Fitting a minibinder to a fatty acid-binding protein

How does a small protein hold on to a site where oily side chains lie among charged ones? Covering hydrophobic surface can pay well, but polar groups that lose their water need new partners. That was the problem posed by our target, the liver basic-like fatty acid-binding protein 10-A from Clupeidae, the herring family.

The target sequence: MAFNGAWQMYSQENHEEFFKVLSVPDTLVRIMRDVKPVTEIEQNGEDFVVTVKTPLRSTSNSFTLGRESIMNTMDGKKLKCMARMEDGKLICTTDKFTHVREVQGEEMVETMTAGATSLIRRSKKI

The starting 66-residue minibinder: MTKKEQLLEELKAFAFQNLSPGSVYSYSEEDLEKVDRYFQRRLRRIKNGDEDVEITDESLRAELRQ

Predicted starting complex, target first:
């Protein structure tokens, strides 16, 4: 239940290099640069609902530990994701991407890795 | 908040939402160029005072289909 709550993002590290390595045009990266969402996490047993909110938009995703889930992309592709808990870390993986969430006191740290590059987001519990 | 400022914040949020780190690696360079074109045209229109700019899932999907 450590993940339950609302988490206000306050910093990002290495986001420009991360997106550059993934061939995202710099003009797109600049548009997103200052967005700081609130992430709401609700855990019920092994079931998670993660809702990423900005003032004008929100997106929810559900998954269950130990089970495959499906993420729809904007180009119509379906990505298979697997979630697990390891040493208190919530780990979600696809074939080329890993998203690790860890609660450290009143902060949540997200480490998102694609190949050799990682993006780190830090949020505070609100 | 002015309408222009509201549209700019909406466009930024829409980009953030649709270019998640977990999904962006799966897009082709061609699709990323279409997405970039979508956002740059809207950014330009908003900066020029256009208040009729549509920022929706449907309009983005239409851009990807051409």
């Amino acid at each position: 239940m450590a993940f339950n709550g609302a988490w206000q993002m306050y910093s990002q590290e290495n986001h420009e290099e991360f997106f550059k390595v993934l061939s995202v045009p710099d003009t797109l990266v600049r548009i997103m640069r200052d967005v700081k969402p609130v992430t709401e996490i609700e855990q019920n047993g092994e079931d998670f609902v993660v809702t990423v909110k900005t003032p004008l938009r929100s997106t929810s995703n559900s998954f269950t530990l130990g089970r495959e889930s499906i993420m729809n992309t904007m180009d119509g592709k379906k990505l298979k994701c697997m979630a697990r808990m390891e040493d208190g870390k919530l780990i979600c993986t696809t074939d080329k991407f890993t998203h690790v969430r860890e609660v450290q006191g009143e902060e949540m740290v997200e480490t998102m890795t694609a190949g050799a590059t990682s993006l780190i987001r830090r949020s505070k519990k609100i | 908040m002015t309408k222009k400022e509201q549209l700019l914040e909406e466009l930024k949020a829409f980009a953030f939402q649709n270019l998640s780190p977990g999904s962006v690696y799966s897009y082709s360079e061609e699709d990323l160029e279409k997405v970039d074109r979508y956002f740059q045209r809207r950014l330009r229109r908003i900066k020029n005072g256009d208040e009729d700019v549509e920022i929706t899932d449907e309009s983005l999907r239409a851009e990807l289909r051409q």

Every structure and outcome here was computed, and none was measured at the bench. Each mutant was made from the running best and compared with it.

Once K12M/Q40S/L64M was introduced, the predicted interaction weakened sharply. The binder's M12 still lay against target I31, but S40 only grazed target T27, and M64 let go of target M74. Binder D36 also lost its hydrogen bond to T27. The design seemed to loosen in separate places, with no single edit identifiable as the cause.

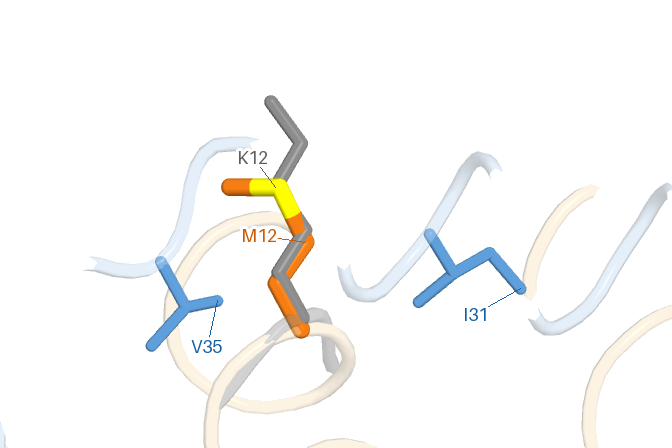
K12M beside target I31 and V35, with the old side chain gray, the new one orange and target residues blue. In every panel, a dashed line is a polar contact in that particular model; the discussion ignores those that don't recur across predictions.

Binding was computed for P21L/Y25N, which hurt it badly. The binder's proline, in its second helix, had nestled among target F18, F97, M112, L119 and R121; leucine reached only F97 and H99. Asparagine at 25 made hydrogen bonds to target T94 and K96 but left L22. Polar contacts apparently could not replace the lost packing, and the starting design stayed.

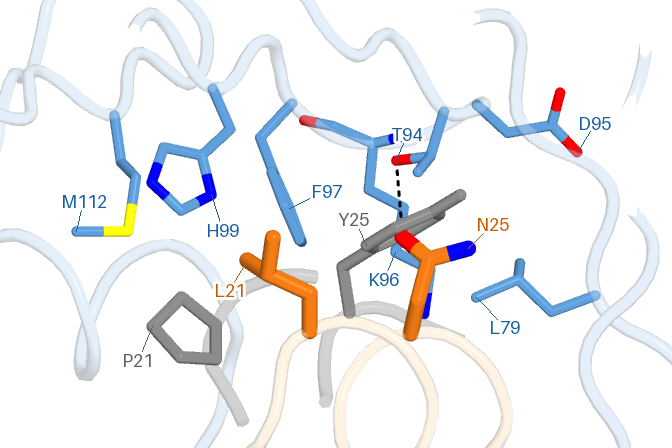
P21L and Y25N with target L79, T94, K96, F97, H99 and M112.

With A15V/G22E/L43V, the modelled association seemed to hold. Binder V15 shifted from target M32 to I31, while the shorter V43 no longer reached I31. Glutamate at 22 met target M71 and F97 and hydrogen-bonded to H99, where glycine had made scant contact. Gains and losses may have cancelled, and the edits were not kept.

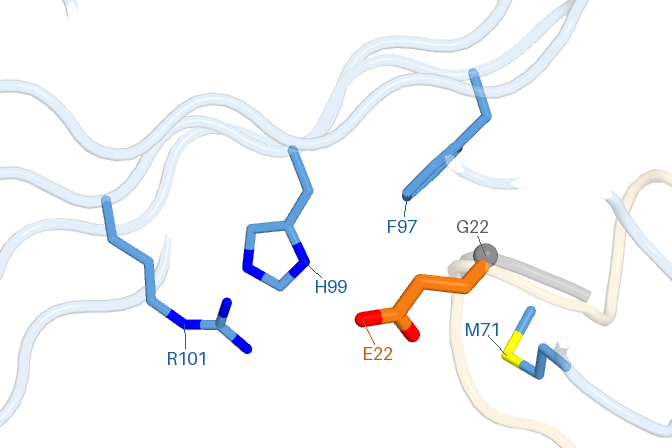
G22E near target M71, F97, H99 and R101.

Predicted binding, given L11Y/K12Y, dropped steeply. In the binder's first helix, L11 had brushed target I31 and K12 had rested on it. Adjacent tyrosines may have been too bulky there, but the mutant had no reliable docked structure in which to check.

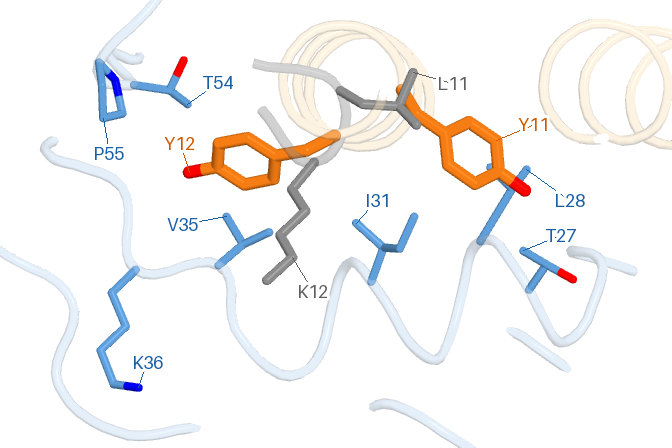
L11Y and K12Y near target T27, L28, I31 and V35.

With the running best as the baseline, A15S/F16S/R61D greatly lowered expected affinity. Binder A15 had touched target M32, and F16 had sat against V35, P37 and R121, whereas R61 hardly met the target. This complex could not be placed with confidence either. Replacing hydrophobic side chains with serines plausibly removed an anchor.

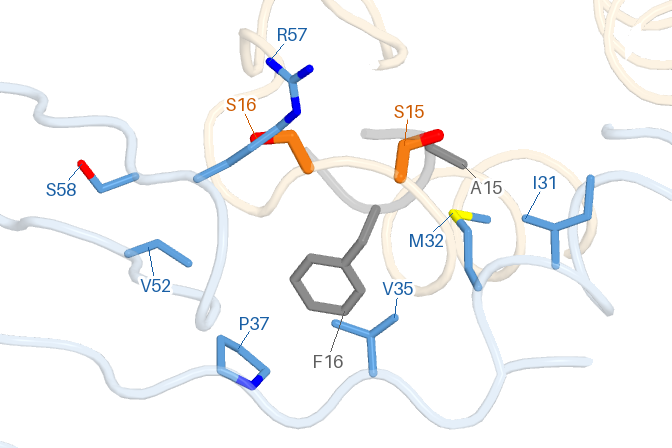
A15S and F16S, laid onto the earlier design's pose, near target I31, M32, V35 and P37.

Once S26A/F39Y/I55F was introduced, the modelled interaction weakened. Binder A26 kept its backbone hydrogen bond to target K77, which needs no particular side chain. But Y39 held only target L28, giving up I31, and F55, in a binder loop, lost the backbone hydrogen bond to target R57. Binder E10's salt bridge to that arginine went too, so the larger side chains may have unsettled the fit.

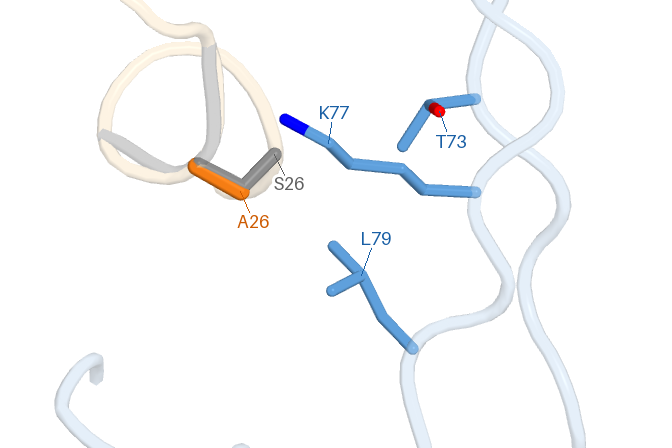
S26A beside target T73, K77 and L79.

Binding was evaluated for G22A/D36A, which was predicted to hurt it. The new methyl at binder position 22 touched target M71 and F97, while neighbouring P21 lost target L119 and R121. In the third helix, A36 retained target P25 but lost L28 and the hydrogen bond to T27. Either edit, or their combination, could have been responsible.

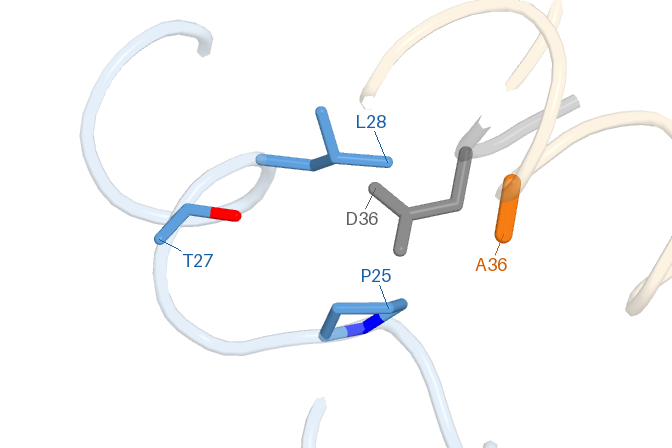
D36A beside target P25, T27 and L28.

With K12R/L64E, the computed association deteriorated severely. Binder R12 rested on target I31 as lysine had, while E64 left target M74. A carboxylate is a poor partner for methionine and might also be repelled by target D75. Farther away, binder Y25 lost its hydrogen bond to target T94, so the disturbance was not just local.

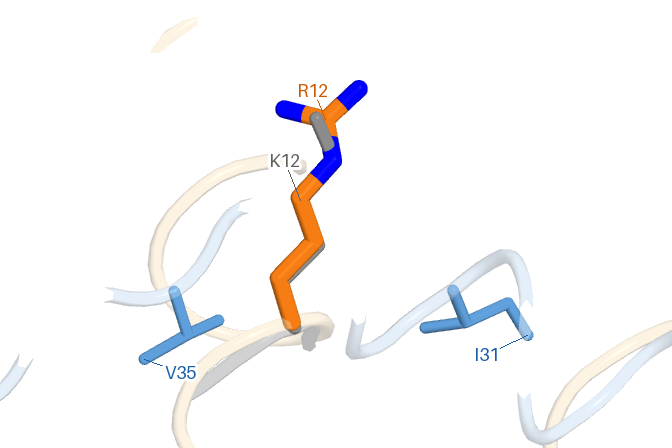
K12R beside target I31 and V35.

Predicted binding, given F16Y/L19F/Q40N, fell a long way. Locally, things looked richer: binder Y16 added a hydrogen bond to target R121, F19 added contact with target V24, and N40 hydrogen-bonded to target T27. Yet binder P21 lost target L119 and R121, and binder V24 lost target F19. Extra bulk may have displaced the second helix, though the contacts did not explain so large a fall.

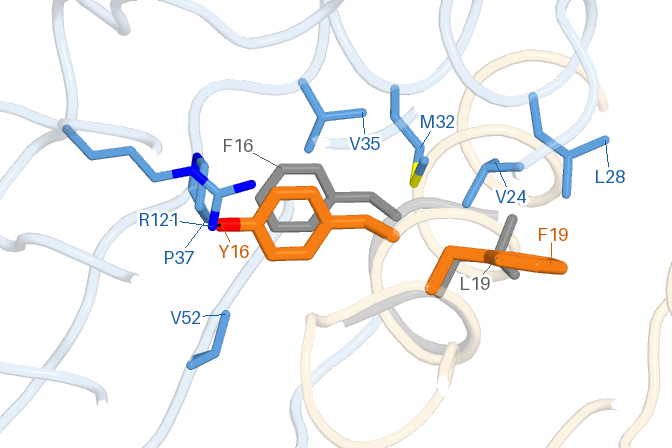
F16Y and L19F among target V24, L28, M32, V35, P37 and R121.

Relative to the running best, Q17E/N18A raised predicted affinity. Binder Q17 had hydrogen-bonded to target T59; glutamate instead lay along target R57 and formed a salt bridge, taking over from binder E10. A18, like the asparagine before it, only skimmed target M74, but binder F14 now reached that methionine. The new charge pair was a plausible reason, although alanine also favors a helix. This became the running best.

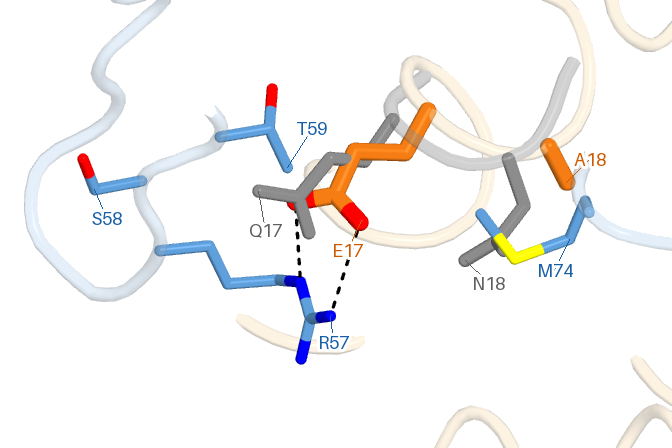
Q17E and N18A near target R57, S58, T59 and M74.

Once L11F/F16R/E17K was introduced, the predicted interaction weakened drastically, leaving no trustworthy binding arrangement. Binder position 11 had been marginal, but arginine at 16 put a charge where phenylalanine had met target M32, V35, P37 and R121. Lysine at 17 replaced the acidic partner of target R57. Repulsion from both target arginines was a reasonable suspicion, and the mutant was dropped.

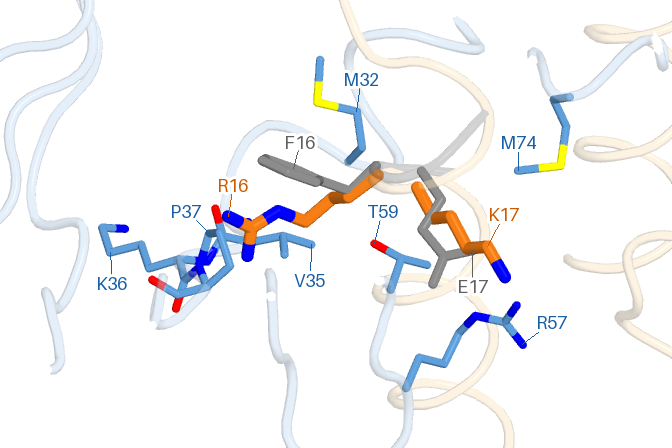
F16R and E17K, laid onto the earlier design's pose, near target M32, V35, P37 and R57.

Binding was modelled for E10H/L64K, which neither helped nor hurt it. Histidine settled against target P55 and L56, where binder E10 had made little contact, and K64 turned a simple contact with target D75 into a salt bridge. Meanwhile, binder A13 and F14 lost target R57. An exposed salt bridge often earns little in competition with water, and neither edit was kept.

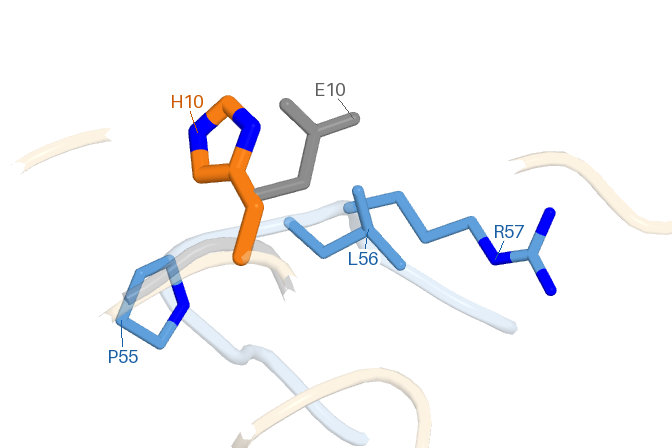
E10H beside target P55, L56 and R57.

With E9I/Y25L/N48S, the predicted association improved. Binder E9 had lacked a steady partner, whereas isoleucine packed against target P55. L25 kept the tyrosine's contacts with target L22, K96, F97 and A114, suggesting that an aliphatic side chain sufficed. Binder position 48 stayed off the interface. Binder F16 also gained target M9. Better hydrophobic coverage may explain the gain, and all three edits were carried forward.

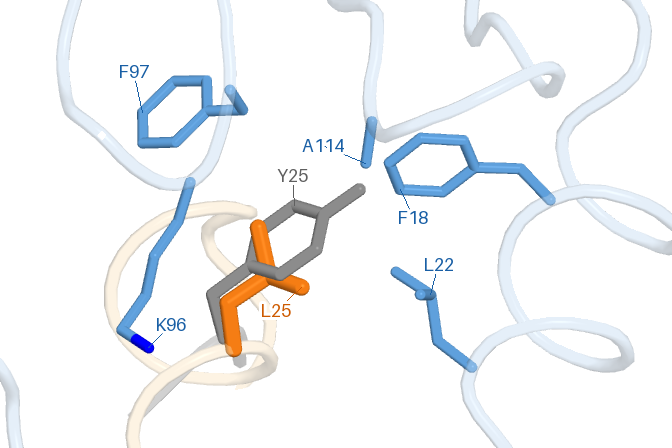
Y25L among target F18, L22, K96, F97 and A114.

Computed binding, given L60F/R61L, stayed level. In the binder's fourth helix, F60 covered target M74 just as leucine had. L61 traded a hydrogen bond to that methionine's backbone for contact with target D75. The larger ring seemed to find nothing new, and the running best stood.

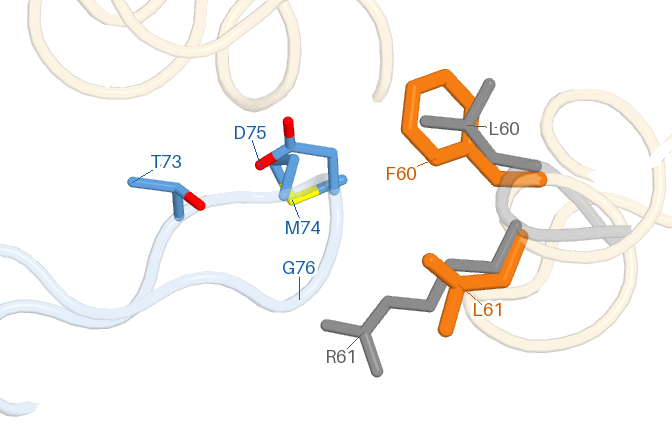
L60F and R61L near target T73, M74, D75 and G76.

Against the same baseline, D36A/Q40V left expected affinity about unchanged. Both binder positions lost their hydrogen bonds to target T27, though A36 still touched P25 and L28, and V40 grazed T27 and I31. Those bonds therefore looked dispensable here. D36A had earlier accompanied a decline, but with a different partner edit and background. The pair was not adopted.

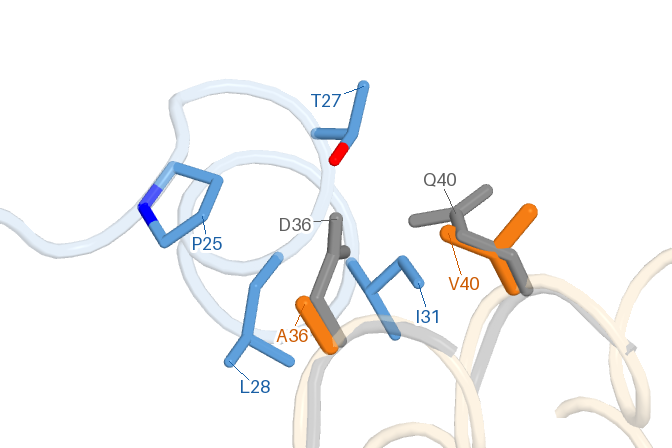
D36A and Q40V near target P25, T27, L28 and I31.

Once Q40V/L43E/R61L was introduced, the modelled interaction persisted much as before. Binder positions 40 and 61 again gave up hydrogen bonds to the backbones of target T27 and M74. E43 lay against target I31 in place of leucine, perhaps using its methylenes while its charge stayed in water. These edits were also set aside.

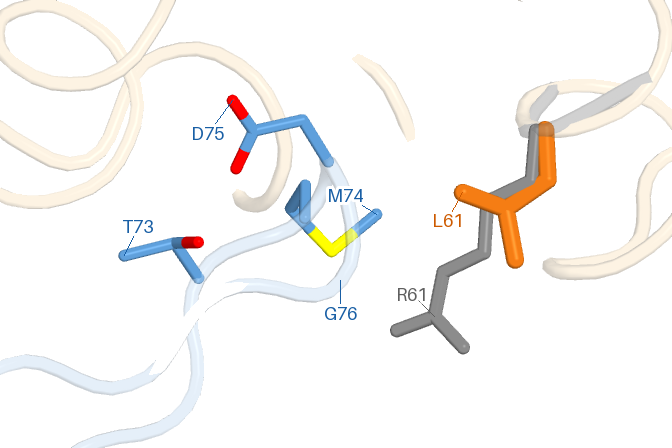
R61L beside target T73, M74, D75 and G76.

Binding was evaluated for I9V/R61K, which made no clear difference to the prediction. Binder V9 still packed on target P55, so a smaller branched side chain appeared adequate. K61 lost arginine's hydrogen bond to the backbone of target M74 and scarcely touched it. The running best was retained.

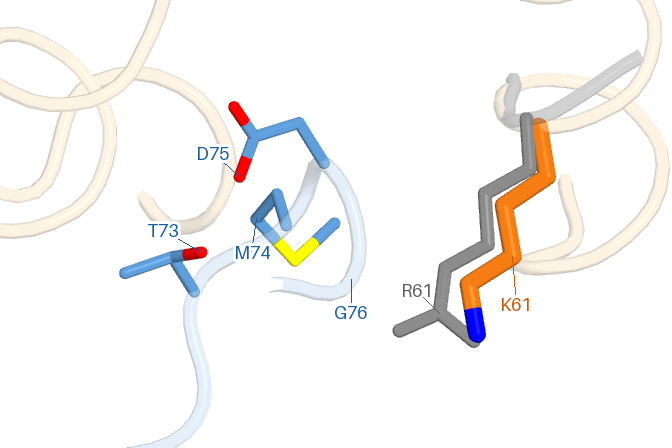
R61K beside target T73, M74, D75 and G76.

The best design overall carried E9I/Q17E/N18A/Y25L/N48S. It had a confidently modelled interface and was predicted to bind better than the start.

Its sequence: MTKKEQLLIELKAFAFEALSPGSVLSYSEEDLEKVDRYFQRRLRRIKSGDEDVEITDESLRAELRQ

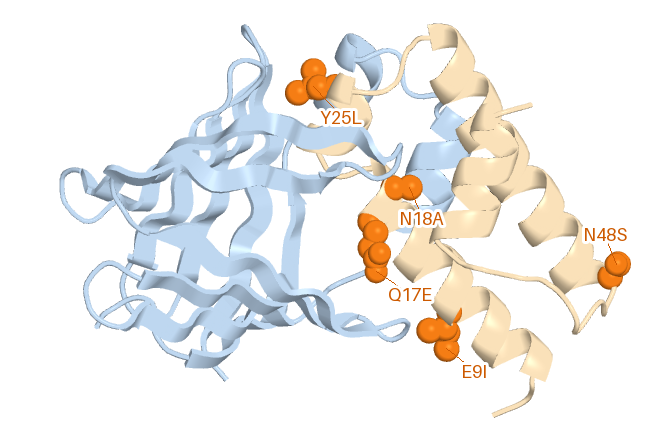
The whole final complex, with the target pale blue, the binder pale orange and side chains that differ from the start as orange spheres.

So what did this target want? Since edits always came in groups, the lessons about single positions were inferences. The predictions favored a hydrophobic centre built from the binder's first two helices: F16 against target M9, M32, V35, P37 and R121, L19 against target F19, V24, L28 and M32, and P21 against target F18, F97 and M112. Around it, they favored leucine at binder position 25, a branched hydrophobic residue at 9 for target P55, and glutamate at 17 facing target R57, with alanine at 18. Binder positions 36, 40, 43, 60 and 61 tolerated substitution in the improved design, and hydrogen bonds at that rim counted for little.

The predictions argued against serine, arginine or even tyrosine in place of binder F16, and against the combinations that enlarged L19, replaced P21 or made position 17 positive. Every mutant that changed binder L11 or K12 also fared poorly, for less clear reasons. What they favored was a closely fitted hydrophobic centre, with an acidic side chain beside the target's R57.